# A helical minibinder for a cyclic nucleotide-binding domain

One methionine stood out in this site, projecting from a target helix with a leucine, a methionine and a phenylalanine of the binder gathered around it. Our target was a cyclic nucleotide-binding domain-containing protein from Alphaproteobacteria, and our binder had 67 residues in three helices. All the structures and binding changes you will see were computational predictions, with nothing measured at the bench.

Here was the target: MEQILVAAATLPVSVLGPRAVLVNEGARTGKLYILKSGDLEVVRDGSTVAAIGDPGSVIGDMSALLDLPHSATVRTRNGAEVHVADDADAFLDAHPAAARHIAKLLAARLHKTTALLVDMRRQAKVREDQVMFDKIFALLE

And here was the starting binder: GDSEIEKLFKKLLKLMYAASSSDSDSDDSMRAISSALYKLMRAYFKSGNIEDAKKAFEFVLAALGRV

Folding the sequences together gives this model.
């Protein structure tokens, strides 16, 4: 049982038809969304990059926690029902178990991103490829 | 060239989408994404498009962070 879904049961439910936009890339809502049922997709720079279909999935956690714009558009594929916390901070303050769950989700995402970076650097076994990474990462700094 | 870059980008998108659909212990999925991204960056770099290689890296990092 997902403790996030138990906490979310106290929230209003939004029912969305097919291909409906839940959040737009660049928008800043202060809201948190928790998937109740249905399927969502994540779109960034015009490309679909992820699917979200597991009940209890959390949308907008980074944006709400860091007070940053949403990094991608999230829309339904075939429709969805989502729990909506209009005030993410208030919801998380009221439900410490949900906040702990989100902390675990964020830790897992960080671990995956770190592992990606480490593995890419490991692949650069020859000097030409090492030079490539040095040049690319200098542009990021 | 350009045809190879397009194939690698499409492969990368496919891998990222598949990994998001199957999210319990995704070390193999992340390794596949890492490999595809590495090849795409290398292809851009060899064609002289170092800025595009940088953008590909940023795109994947942002997509993995998702909303």
């Amino acid at each position: 049982m997902e403790q996030i879904l138990v906490a979310a049961a106290t929230l209003p439910v939004s029912v969305l038809g097919p291909r409906a936009v839940l959040v737009n890339e660049g928008a800043r809502t202060g809201k948190l969304y928790i998937l109740k049922s249905g399927d969502l997709e994540v779109v960034r720079d015009g490309s679909t990059v992820a699917a979200i279909g597991d009940p209890g999935s959390v949308i907008g956690d980074m944006s709400a926690l860091l007070d940053l714009p949403h990094s991608a558009t999230v829309r339904t594929r075939n429709g969805a029902e989502v729990h909506v916390a209009d005030d993410a901070d208030a919801f998380l303050d009221a439900h410490p178990a949900a906040a702990r769950h989100i902390a675990k989700l964020l830790a897992a995402r960080l671990h995956k991103t770190t592992a990606l970076l480490v593995d890419m650097r490991r692949q650069a076994k020859v000097r030409e490829d090492q030079v490539m990474f040095d040049k690319i990462f200098a542009l990021l700094e | 060239g350009d045809s190879e870059i397009e194939k690698l980008f499409k492969k990368l998108l496919k891998l990222m989408y598949a990994a998001s659909s199957s999210d319990s212990d995704s070390d193999d999925s992340m390794r596949a994404i890492s490999s595809a991204l590495y090849k795409l960056m290398r292809a851009y770099f060899k064609s002289g498009n170092i800025e595009d290689a940088k953008k590909a890296f940023e795109f994947v990092l942002a997509a993995l962070g998702r909303v």

That methionine was the target's M120. Binder helices 2 and 3 lay against the helical surface around it, while helix 1 and the far end of helix 3 met the target's strands, near R44 and V49. Each candidate was built from the best design so far, the incumbent, and compared with it. Mutations always refer to the binder.

## The target's strands and K112

Candidate 1 paired F59Q with G65Q. In helix 3, F59 had rested on the target's R44 and V49, while G65, in the tail beyond, only grazed target M62 and R109. Predicted affinity rose, and this became the incumbent. Q59 kept both neighbors and added a hydrogen bond to the R44 backbone, Q65 made a backbone hydrogen bond with R109, and the binder's E58 gained a salt bridge to R44. Polar partners probably suited this charged edge, although neither mutation was tested alone.

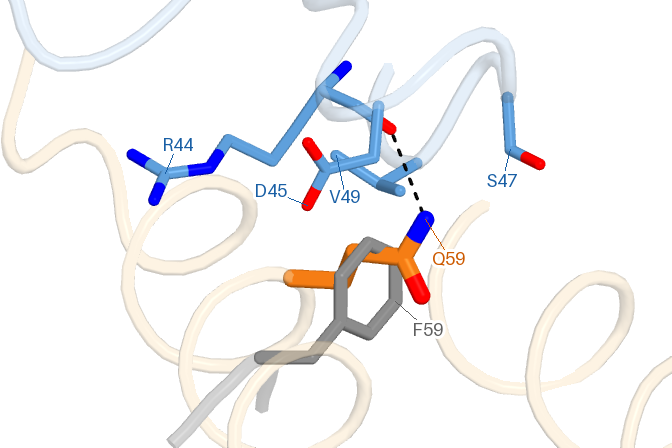
F59Q near target R44, D45, S47 and V49, with the old side chain in gray, the new one in orange and target residues in blue. Throughout, dashed lines are the polar contacts of just the one model drawn; the description keeps to bonds found in a majority of the models.

Candidate 2 combined F9Q, Y17G and D25I. In helix 1, F9 had brushed the target's S47 and Y17 had covered target T48, A50 and A51; the loop residue D25 had formed a salt bridge with target K112. The predicted effect was negative. Neither Q9 nor G17 held a steady contact, and the binder's L13 and M16 lost their hold on the strand. I25 still met K112, through packing and a backbone hydrogen bond, but without a charge. Losing the tyrosine ring or the salt bridge could each have been costly.

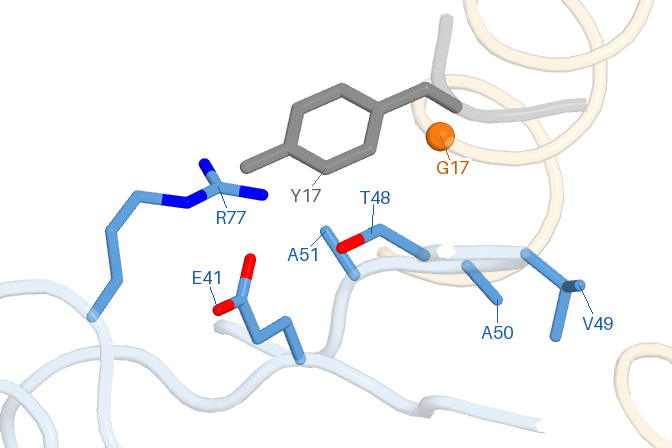
Y17G beside target T48, V49, A50, A51 and R77.

Candidate 3 changed only the terminal residue, with V67Q. The valine had nestled against the target's H70, A72 and V74. Predicted affinity fell sharply, and the binder could no longer be placed with confidence. Perhaps that small recess preferred a compact, nonpolar group to a longer amide.

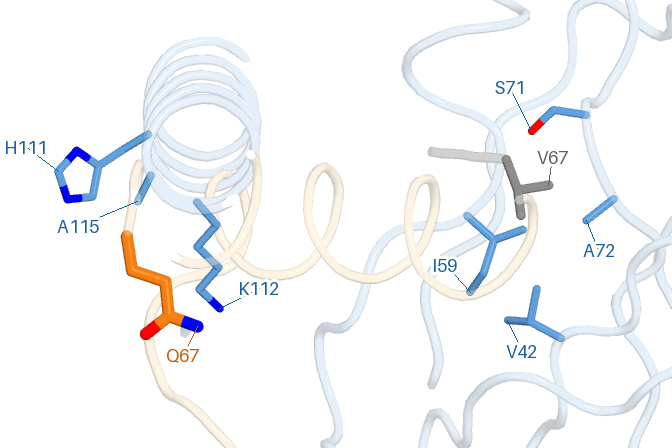
V67Q, laid onto the earlier pose, near target V42, I59, S71 and A72.

Candidate 4 was D25R, a charge reversal at the aspartate that paired with the target's K112. This was computed to be strongly unfavorable, and no reliable complex emerged. The likely reason was that attraction to the lysine had turned into repulsion.

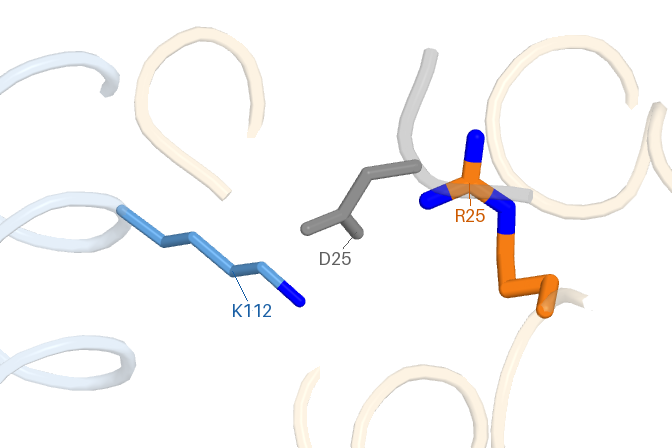
D25R, laid onto the earlier pose, beside target K112.

## The helical face and the binder's tail

Candidate 5 brought together Y38F, F57L and V67Y. Y38, in helix 2, had hydrogen-bonded to target D129 and the Q123 backbone, and also touched target A124 and M132. F57, in helix 3, had lain on target L117, M120 and L140, and V67 sat in its recess. Predicted affinity decreased greatly, leaving no trustworthy pose. A smaller residue at 57 may have underfilled the hydrophobic center, or tyrosine may have crowded the recess; the three mutations could not be separated.

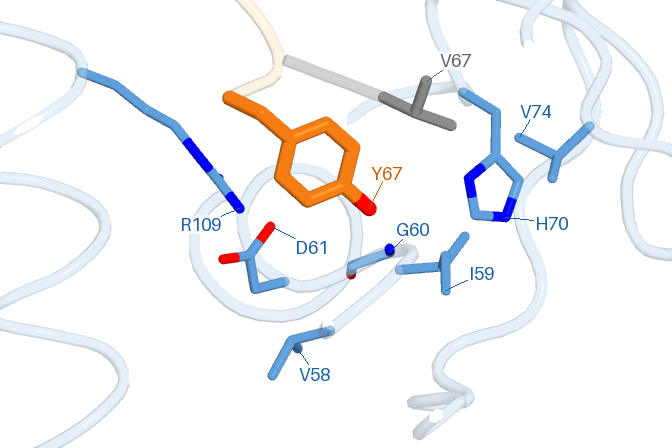
V67Y, laid onto the earlier pose, near target I59, G60, H70 and V74.

In candidate 6 we had S34W and K54F. The small S34 of helix 2 had hydrogen-bonded to the target's D119 and Q123, and K54 of helix 3 had leaned on target L139. The pair was expected to reduce affinity severely, and the binding arrangement became uncertain. My guess would be that tryptophan was too bulky for the serine's close polar fit, but K54F may have contributed.

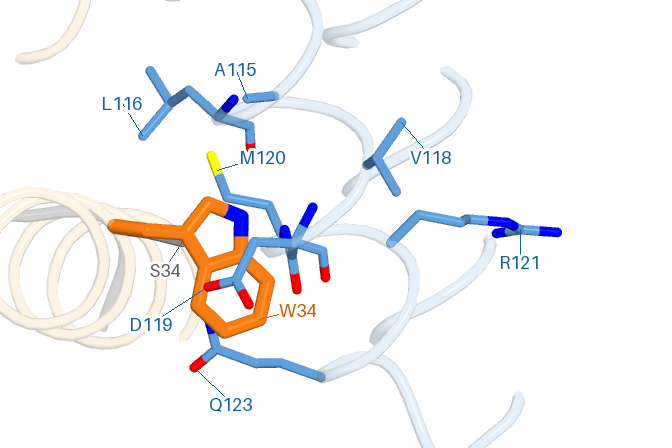
S34W, laid onto the earlier pose, among target L116, D119, M120 and Q123.

Candidate 7 made two conservative substitutions, I33V and R66K. I33, in helix 2, had no lasting target contact, whereas the tail's R66 touched target M62 and made a backbone hydrogen bond with target S71. The predicted effect was strongly negative, with no dependable pose. The contacts did not explain so large a response.

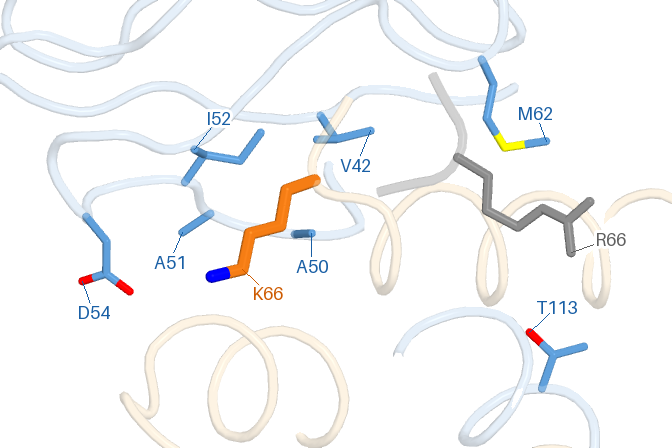
R66K, laid onto the earlier pose, near target V42, A50, M62 and T113.

Candidate 8 carried R42Y and L61R. R42, in helix 2, had formed a salt bridge with the target's D129, and L61, in helix 3, had lightly touched target T113. Predicted affinity fell steeply, and the binder found no convincing placement. Tyrosine could not supply the salt bridge, and arginine may have brought an unwelcome charge near the hydrophobic center; either might have been responsible.

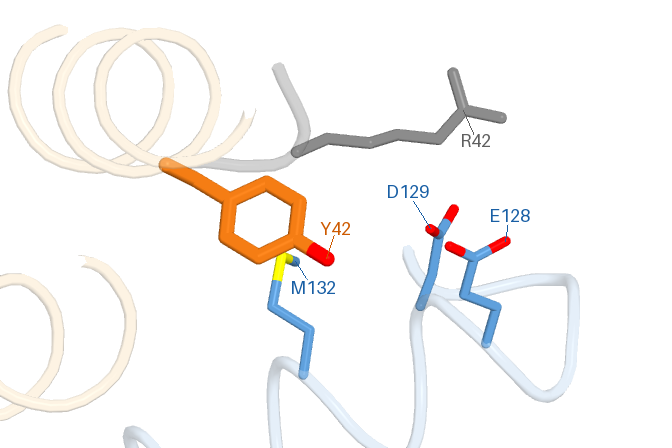
R42Y, laid onto the earlier pose, beside target E128, D129 and M132.

## The charged rim

Candidate 9, R31N, replaced a helix 2 arginine that had formed a salt bridge with the target's D119. Predicted affinity was essentially unchanged, so the incumbent stayed. N31 hardly reached the aspartate. Apparently this ion pair was dispensable, as solvent-exposed ones often are.

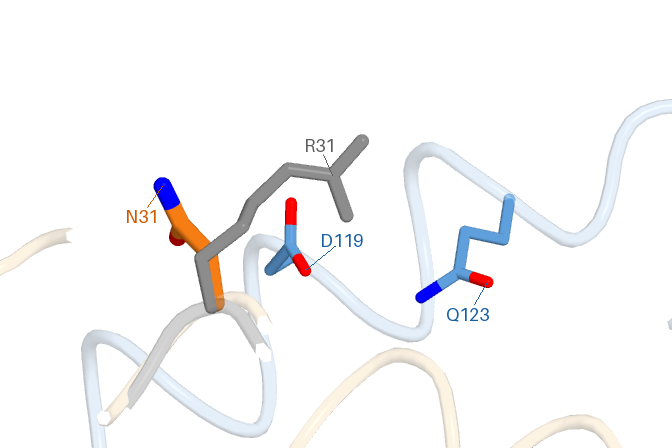
R31N near target D119 and Q123.

Candidate 10 joined F9H to I50E. F9 had only skimmed the target's S47, and I50, in helix 3, had no steady partner in the incumbent. The predicted effect was positive, and both mutations were carried forward. H9 made no lasting contact, but E50 formed a salt bridge with target K135, and the binder's Y17 gained a hydrogen bond to target R77. The new charge pair was a plausible cause, though H9 could have helped indirectly.

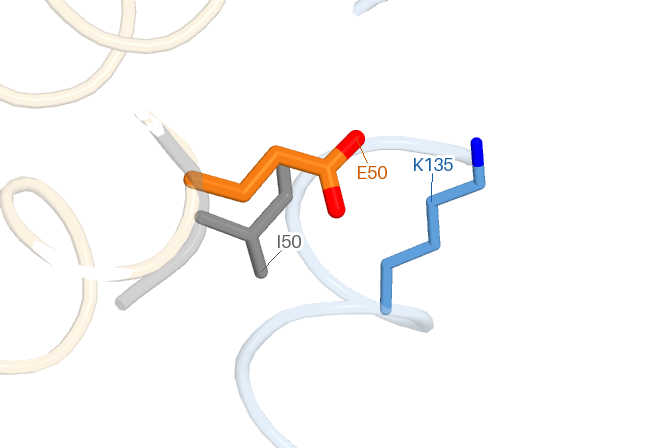
I50E beside target K135.

## Between the strands and the helices

Candidate 11 was A62V, at a helix 3 alanine that sat against the target's R44. Predicted affinity increased, giving us a new incumbent. The valine had the same partner, so its extra methyl groups presumably fitted more snugly along the nonpolar stem of the arginine.

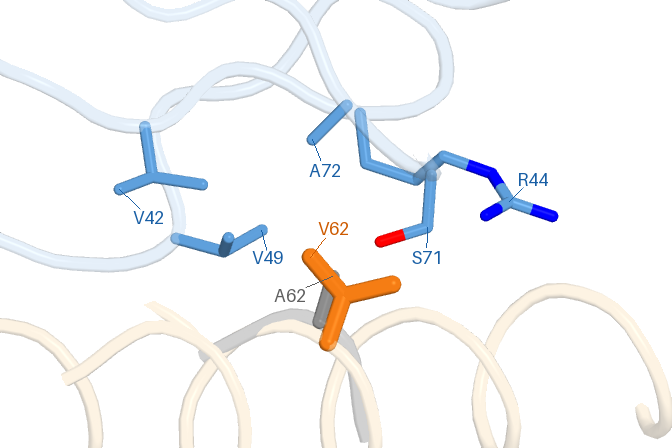
A62V among target V42, R44, V49, S71 and A72.

Candidate 12 combined Y38F, A63F and R66H. Y38 had been hydrogen-bonded to target Q123 and D129 and in contact with target A124; A63, in helix 3, touched target V49; and R66 now lay on target V42. The combination was computed to be favorable and took over as incumbent. F38 gave up the hydrogen bonds but extended its contacts to target M132 and F133. F63 only brushed target V49 and A50, while H66 met target M62 and made a backbone hydrogen bond with target S71. Better hydrophobic burial at 38 may have helped, though no mutation could claim sole credit. The result also suggested that Y38F alone had not sunk candidate 5.

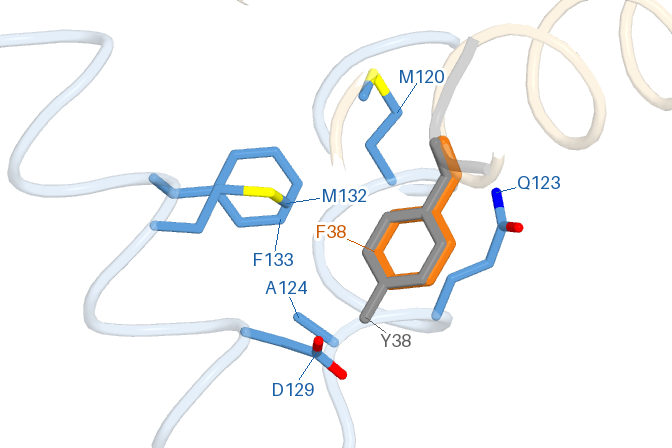
Y38F among target Q123, A124, D129, M132 and F133.

Candidate 13 introduced M16W and F63L. M16, in helix 1, had rested on the target's V49, and F63 had grazed target V49 and A50. Predicted affinity decreased markedly. W16 still touched V49 and L63 settled on A50, while the binder's L13 lost target S47. The large indole might have nudged helix 1 aside, but these modest contact changes hardly accounted for the size of the drop.

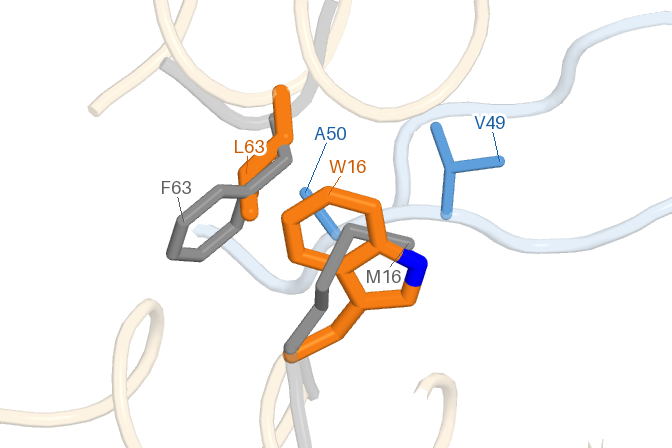
M16W and F63L beside target V49 and A50.

Candidate 14 enlarged three residues with M41W, F45W and A53M. In helix 2, M41 had contacted target M120, M132 and I136, and F45 had covered target V131, M132 and K135; A53, in helix 3, touched I136. The predicted effect was neutral, and the incumbent remained. W41 added target F133, W45 hydrogen-bonded to target E128, and M53 reached M132. Meanwhile the binder's K54 lost target L139 and L140, and its F57 lost M120. The added bulk seemed to trade one set of contacts for another.

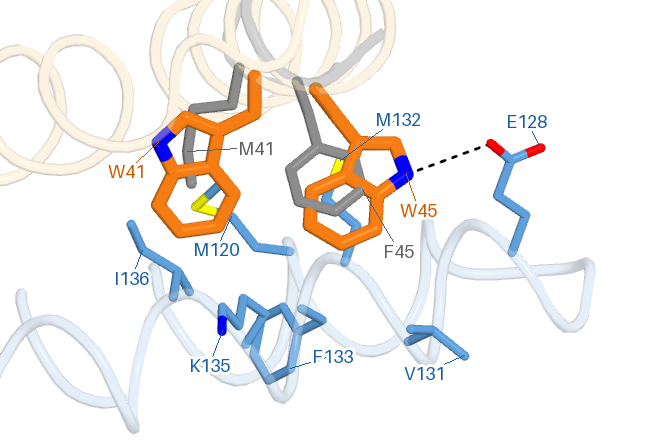
M41W and F45W against target M120, E128, M132, F133 and I136.

Candidate 15 paired E58D with L64M, both in helix 3. E58 had formed a salt bridge with target R44 and touched target L140, while lying near the like-charged target D45. L64 had lain across target K112, T113 and L116. Predicted affinity held about level, and neither mutation was kept. D58 preserved the salt bridge, leaving both L140 and D45 behind, and M64 retained K112 and T113. Keeping the charge and the hydrophobic character was apparently enough.

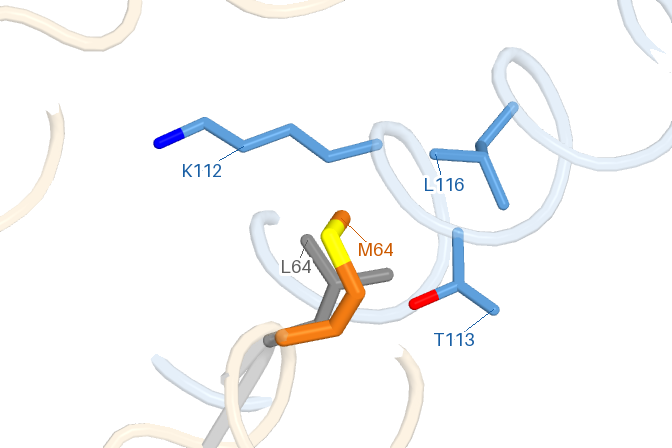
L64M beside target K112, T113 and L116.

Candidate 16 was S20D, in helix 1. The serine had fitted against the target's A50 and A51, hydrogen-bonding to the A51 backbone. This mutation was expected to reduce affinity. D20 kept a backbone partner in A51 and still touched A50, but lost its packing against A51. Most likely, pressing a carboxylate against an uncharged strand cost more in desolvation than the hydrogen bond returned.

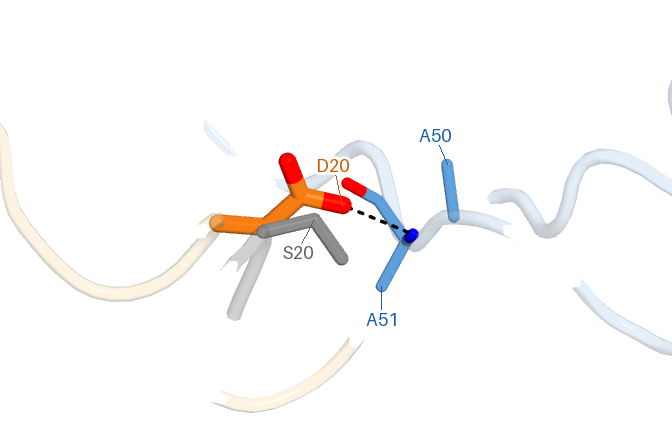
S20D beside target A50 and A51.

Candidate 17, L64I, altered the branching of the leucine that spanned the target's K112, T113 and L116. Predicted affinity barely moved, and the incumbent stood. I64 kept K112 and exchanged the other partners for target R109. This position seemed tolerant of similarly sized hydrophobic residues.

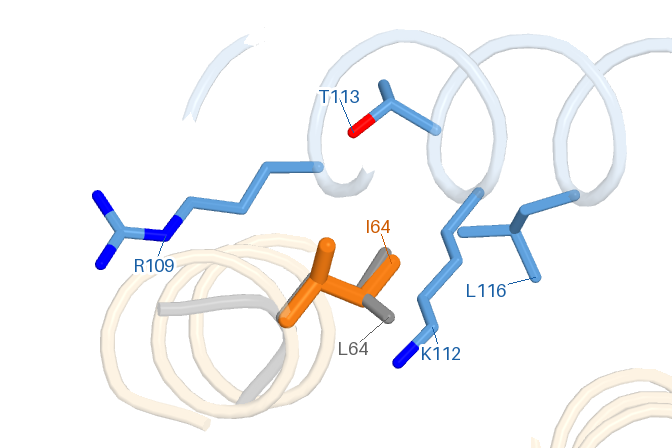
L64I among target R109, K112, T113 and L116.

## What this target wanted from a binder

The best design overall was candidate 12, carrying F9H, Y38F, I50E, F59Q, A62V, A63F, G65Q and R66H. Its predicted affinity was far above that of the start, and its interface was modelled with confidence.

Here was its sequence: GDSEIEKLHKKLLKLMYAASSSDSDSDDSMRAISSALFKLMRAYFKSGNEEDAKKAFEQVLVFLQHV

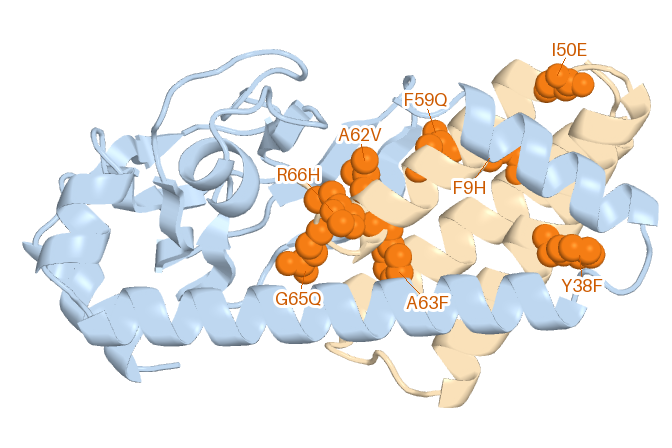
The whole final complex, with the target in pale blue, the binder in pale orange and side chains that differ from the start as orange spheres.

The predictions favored a hydrophobic center, with binder L37, F38, M41, F45 and F57 covering the target surface around M120, M132, F133 and I136. Extra bulk at 41, 45 and 53 brought no net gain, and position 64 accepted leucine, methionine or isoleucine.

Around that center, the preferred designs matched charges: binder D25 with target K112, R42 with D129, E50 with K135, and an acid at 58 with R44. They also kept small hydrogen-bonding serines at binder positions 20 and 34. Along the strands, they placed the binder's Y17 over target T48 to A51, its Q59 and V62 against target R44, and a compact V67 at the tail.

The clearest things to avoid, according to single mutations, were a positive charge at binder position 25, an acid at 20 and glutamine at 67. Stripping away the ring at 17, shrinking 57, removing the charge at 42, adding one at 61, or putting tryptophan at 16 or 34 also looked risky, though each of those warnings came from a candidate with several mutations.